Researcher: The target is an archaeal DUF86 domain-containing protein: MEKEREKRYRQKIDGLIDRLEFIEENFPASAEELKENRIIRKSLYKEFQEIAEIISDIAAMVTKDNKKTVEDDYSNIEKLCKALKLDKTLCSTLKRANGLRNVLIHEYNGINDDLAYESISEILPYLKLFANKIIEWLEKNF

The starting nanobody is: QVQLVESGGGLVQPGRSLRLSCAASGYRFRLAAMAWYRQAPGKQRELVASIPTPDYSEYADSVKGRFTISRDNGKNTVYLQMNSLKPEDTAVYYCNVMLTSYWGQGTQVTVSS

Here is the predicted structure of the unmutated complex.
Amino acid sequence: MEKEREKRYRQKIDGLIDRLEFIEENFPASAEELKENRIIRKSLYKEFQEIAEIISDIAAMVTKDNKKTVEDDYSNIEKLCKALKLDKTLCSTLKRANGLRNVLIHEYNGINDDLAYESISEILPYLKLFANKIIEWLEKNF
Amino acid sequence: QVQLVESGGGLVQPGRSLRLSCAASGYRFRLAAMAWYRQAPGKQRELVASIPTPDYSEYADSVKGRFTISRDNGKNTVYLQMNSLKPEDTAVYYCNVMLTSYWGQGTQVTVSS
């Protein structure tokens, strides 16, 4: 059971890293490129949504393994942050990622592409740090 | 091609300071979470400090309060200011783009009286 749970975490983490690398390697050079190229824009937004969903999945898994009630994504991210002892700045960035994902899902035509470009570029390096934190946590606990 | 070049290591007495630099090229530095690792002989490589953006950094407990990581995105360079050095800080120090196989060749820091 513990080994199967570790494998499931590893699969989520591998997916997270793969998508972070994809976004980094294909990140548009400017907000203008993002706005002018529908393929790049749709790909970036979809990949970011998938990353945020993976983080929410990990948050729910950690919440359950820490014997806490699994709730909404925001609450689970809070519990994840406490379990991993994440700094306030890193934790607030995970919440920003969740918030941006919700905007991308629900307000498709209302997205300000300039703000999305800026937000994703600011968030992305923190998600790499988070990925390293969850790997370290996994090695300690499994 | 990605290159990371560390510099600034050396032999110093306990209590002294060193500043390490890592010049990066061939990578989208602004998007990178950068880190310093170190490896003492016979030990596993360990994370010393990380810096995803100029405004946020994290440190291993053993160096907190003594070491400061910083970065200049305009120069594609990350720094490690090491104050109050101890013999336990003796190691090869490596610059790394976090979550990648991009490592520098390392710079030796030796702290001895």

Modeller: All structures and binding effects here are computed, and none is measured.

Researcher: The first trial is E58P, in the binder's CDR2, where E58 forms a salt bridge with target K133. What happens?

Modeller: Predicted affinity decreases sharply, and no reliable pose emerges. Proline cannot pair with lysine and may also distort the backbone.

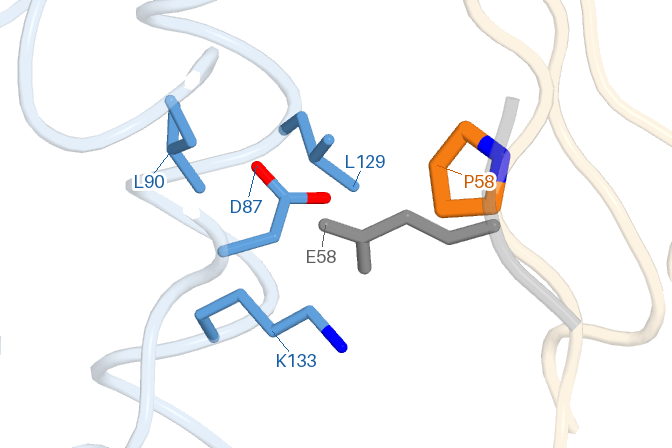
E58P near target D87, L129 and K133, with the old side chain gray, the new one orange and target residues blue. Throughout, dashed lines are the polar contacts of just the one model drawn; a bond that most other predictions lack is treated as absent in the text.

Researcher: Binder T53, also in CDR2, hydrogen-bonds to target Y126 and rests against it. What about T53F?

Modeller: It is predicted to be very damaging, leaving the binder's placement uncertain. Phenylalanine lacks the hydroxyl and is probably too bulky here.

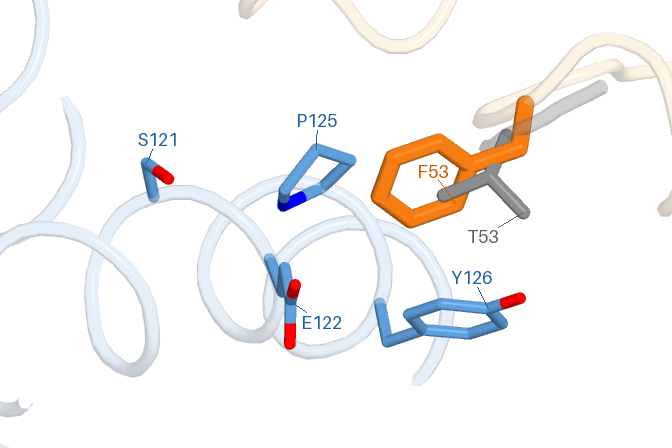
T53F near target P125 and Y126.

Researcher: The binder's CDR2 residue Y56 lies against target D87, T89, Y126 and L129. How does Y56S fare?

Modeller: It comes out far behind in the prediction, with no trustworthy complex. Serine is likely too small to cover the surface that the ring spans.

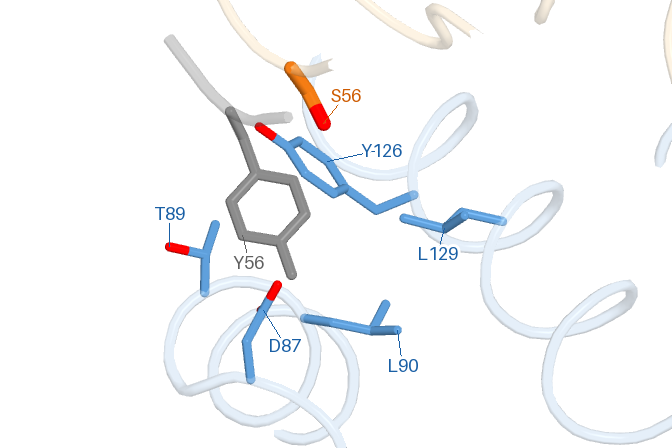
Y56S among target D87, T89, Y126 and L129.

Researcher: In CDR1, binder A32 only grazes target P125 and K128. What does A32I do?

Modeller: The variant is expected to be a weaker binder. I32 meets target E24, and binder R28 gains a hydrogen bond to the backbone of target P28. However, binder L31 and P52 lose their packing with target E24 and L129 respectively, and binder E58 sits near the like-charged target D87. The extra bulk seems to shift the fit unfavorably.

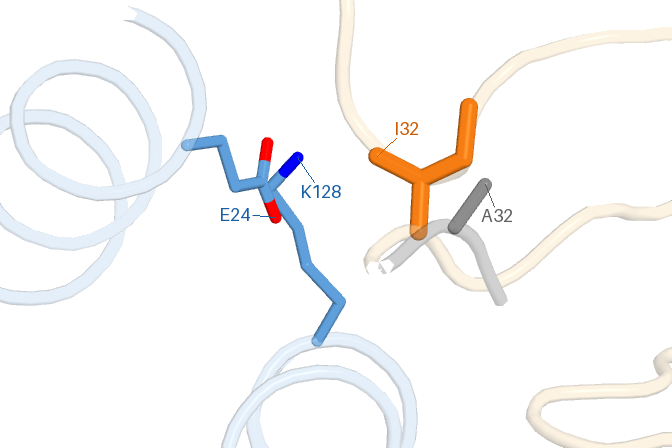
A32I beside target E24 and K128.

Researcher: What if E58Y replaces the binder glutamate that pairs with target K133?

Modeller: That is predicted to be very harmful, and the pose becomes unreliable. Proline and tyrosine both remove the negative charge, which suggests the salt bridge matters.

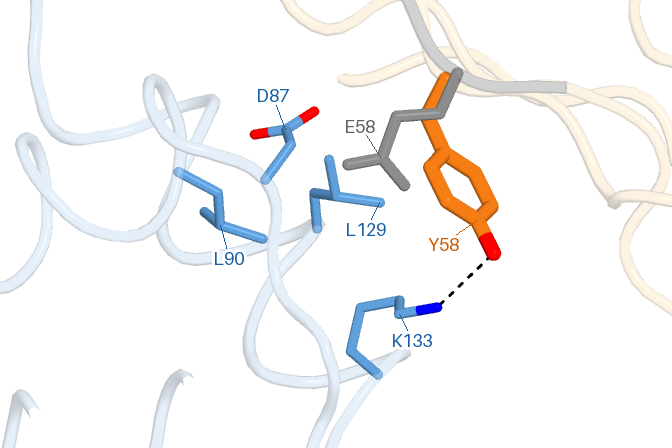
E58Y near target D87, L129 and K133.

Researcher: Binder S50, in CDR2, makes slight contact with target L129. And S50E?

Modeller: Predicted affinity decreases steeply, without a convincing pose. A longer, charged side chain may be hard to bury beside that leucine.

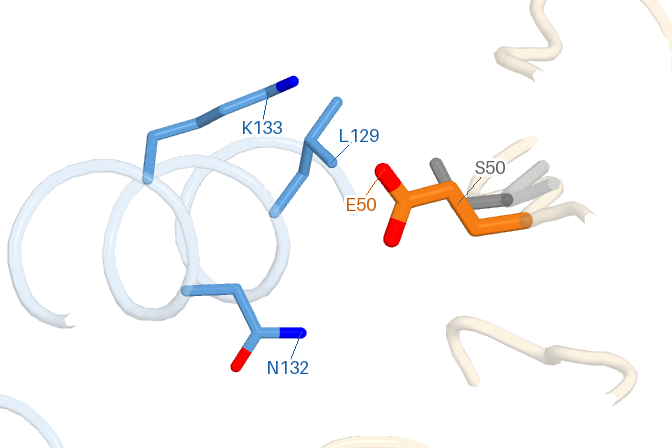
S50E near target L129, N132 and K133.

Researcher: The binder's CDR1 residue Y27 leans on target E24 and hydrogen-bonds to both E24 and K128. What comes of Y27F?

Modeller: It comes out ahead in the prediction and becomes the working design. Without the hydroxyl, the ring loses both hydrogen bonds and only brushes target E24. Those bonds appear dispensable, but the contacts don't explain the gain.

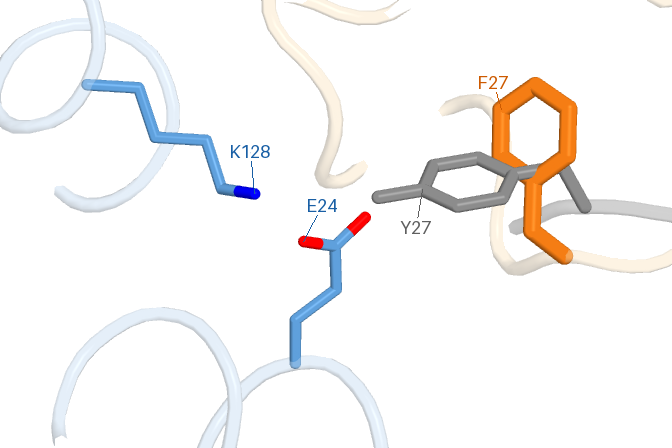
Y27F beside target E24 and K128.

Researcher: In that design, binder A33 in CDR1 lightly touches target P125 and K128. How about A33K?

Modeller: A much weaker binder is expected, with no clear placement. Lysine is probably too long for the space, and its charge may be repelled by target K128.

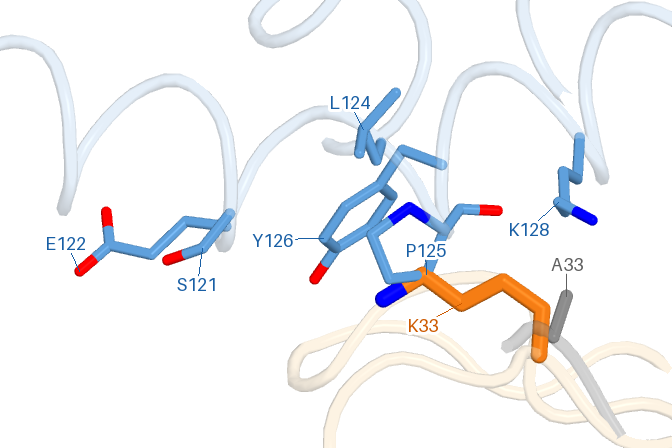
A33K laid onto the earlier design's pose, near target P125 and K128.

Researcher: Binder L31, in CDR1, nestles against target E24, F27 and S121. What follows from L31F?

Modeller: The swap is predicted to be highly damaging. The ring keeps all three neighbors and adds target L124, so the contacts offer no explanation. It may simply fit less comfortably than leucine.

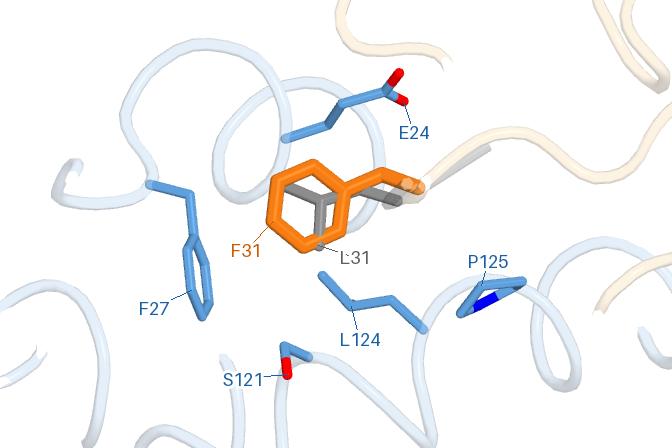
L31F among target E24, F27, S121 and L124.

Researcher: R28, in the binder's CDR1, hydrogen-bonds to the backbone of target F27. What is the effect of R28F?

Modeller: It falls far behind in the prediction and yields no dependable pose. A phenyl ring cannot donate that hydrogen bond, which may help anchor the loop.

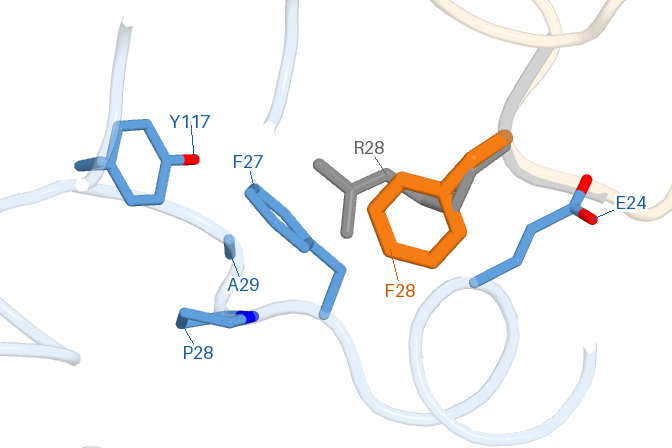
R28F laid onto the earlier design's pose, near target F27, P28 and Y117.

Researcher: Back to binder A33 and its light contact with target P125 and K128. What does A33V give?

Modeller: Predicted affinity increases, so the working design now carries Y27F+A33V. Valine packs against target P125. A compact, nonpolar side chain plausibly fills a small gap over the proline ring, where lysine would be too long and polar.

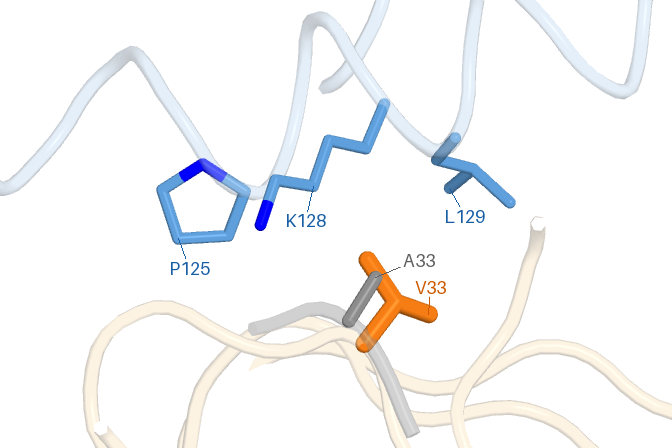
A33V beside target P125, K128 and L129.

Researcher: Binder Y56 now hydrogen-bonds to target D87 while contacting D87, T89, Y126 and L129. What about Y56W?

Modeller: That variant is expected to be a far weaker binder. Tryptophan keeps those contacts and adds a hydrogen bond to target T89, but binder P52 loses its packing with target L129. The larger ring may disturb the loop, though one lost contact hardly accounts for so large a drop.

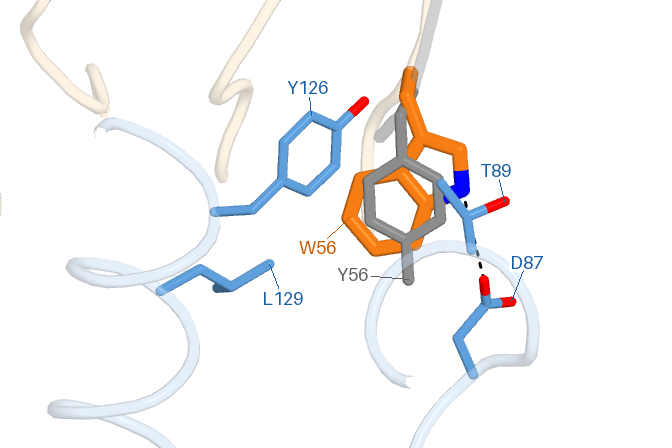
Y56W among target D87, T89, Y126 and L129.

Researcher: And Y56P, replacing the same tyrosine and its bond to target D87?

Modeller: It is predicted to be severely harmful, and no credible complex forms. Proline offers neither the broad ring nor the hydroxyl, and it may bend CDR2 out of shape.

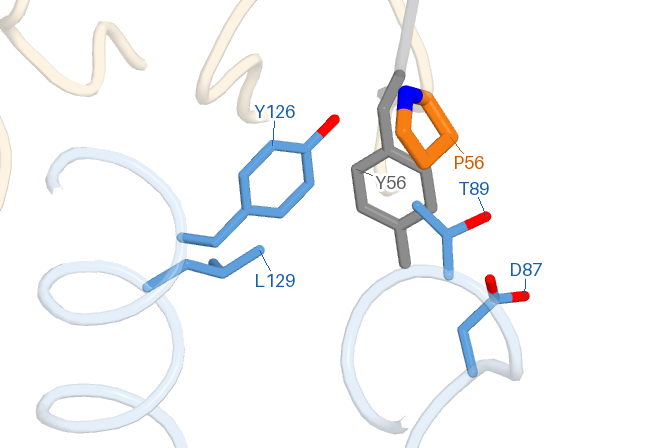
Y56P laid onto the earlier design's pose, near target D87, T89, Y126 and L129.

Researcher: How does Y56S behave in this working design, where the tyrosine covers that same target patch?

Modeller: Predicted affinity again decreases greatly, with the pose unresolved. Serine has a hydroxyl but little reach. Taken together, the swaps here suggest that the site suits tyrosine's particular size and shape.

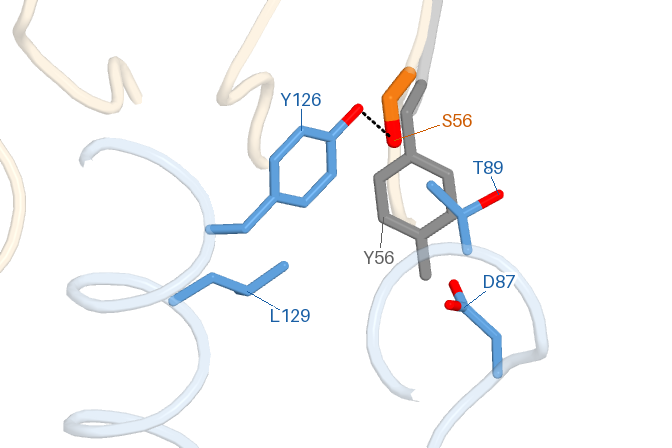
Y56S near target D87, T89, Y126 and L129.

Researcher: Binder V33 sits against target P125. What happens with V33Y?

Modeller: It ends up far behind in the prediction. Tyrosine contacts target K128 and L129 instead of P125. Binder P52 loses its packing with target Y126, and binder M98, in CDR3, loses target L129 and N132. The ring apparently overfills a space suited to valine and pushes its neighbors off the target.

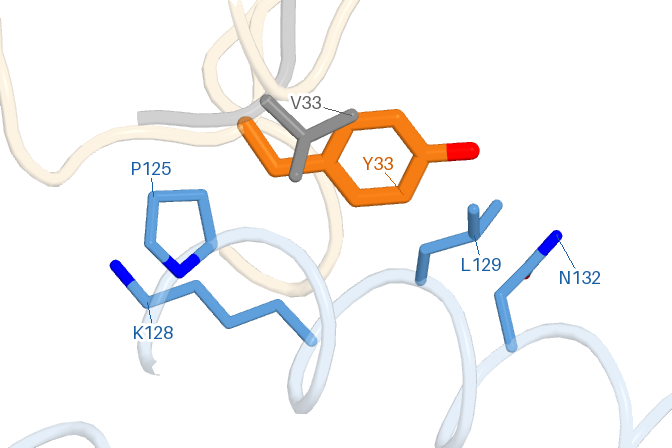
V33Y among target P125, K128, L129 and N132.

Researcher: The binder's CDR2 residue P52 fits against target P125, Y126 and L129. How does P52L turn out?

Modeller: It is predicted to be strongly damaging, and the binder's position is uncertain. Leucine is also nonpolar, so proline's compact shape or its restraint on the backbone is probably what counts.

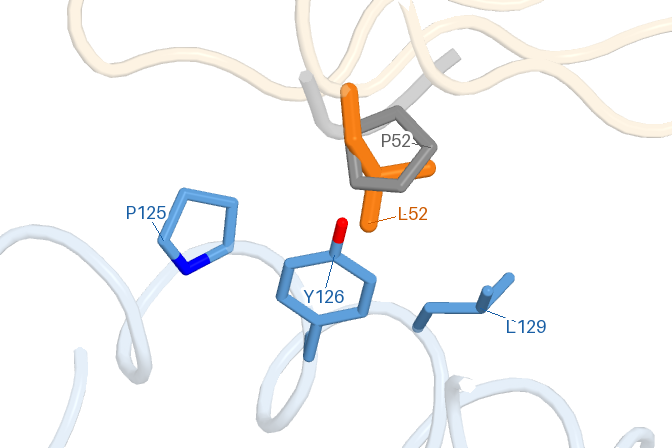
P52L near target P125, Y126 and L129.

Researcher: Which design is best overall?

Modeller: The one with Y27F+A33V, which has a confidently modelled interface and is expected to be a much stronger binder than the start. Its sequence is: QVQLVESGGGLVQPGRSLRLSCAASGFRFRLAVMAWYRQAPGKQRELVASIPTPDYSEYADSVKGRFTISRDNGKNTVYLQMNSLKPEDTAVYYCNVMLTSYWGQGTQVTVSS

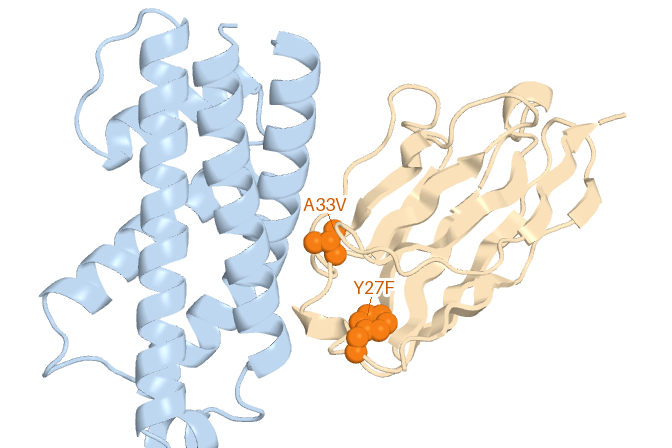
The whole final complex, with the target pale blue, the binder pale orange and the side chains that differ from the start as orange spheres.

Researcher: What does this target want from a binder?

Modeller: The predictions favor a close fit along the target helix bearing P125, Y126 and L129. On the binder, that means a small nonpolar valine at 33, proline at 52, threonine at 53 to hydrogen-bond with target Y126, and tyrosine at 56 reaching across to target D87 and T89. Binder M98 and L99 add packing around target K128, L129 and N132, though neither is varied here.

Around that core, they favor glutamate at binder position 58 to pair with target K133, arginine at 28 to bond with the backbone of target F27, and leucine at 31 against target E24 and F27. Phenylalanine is preferred to tyrosine at binder position 27, despite making less contact.

They argue against extra bulk at binder positions 31, 32, 52 and 53, long or charged side chains at 33 and 50, an aromatic ring at 33, removing the charges at 28 and 58, and either shrinking or enlarging Y56. On this surface, extra contacts alone do not mean higher predicted affinity.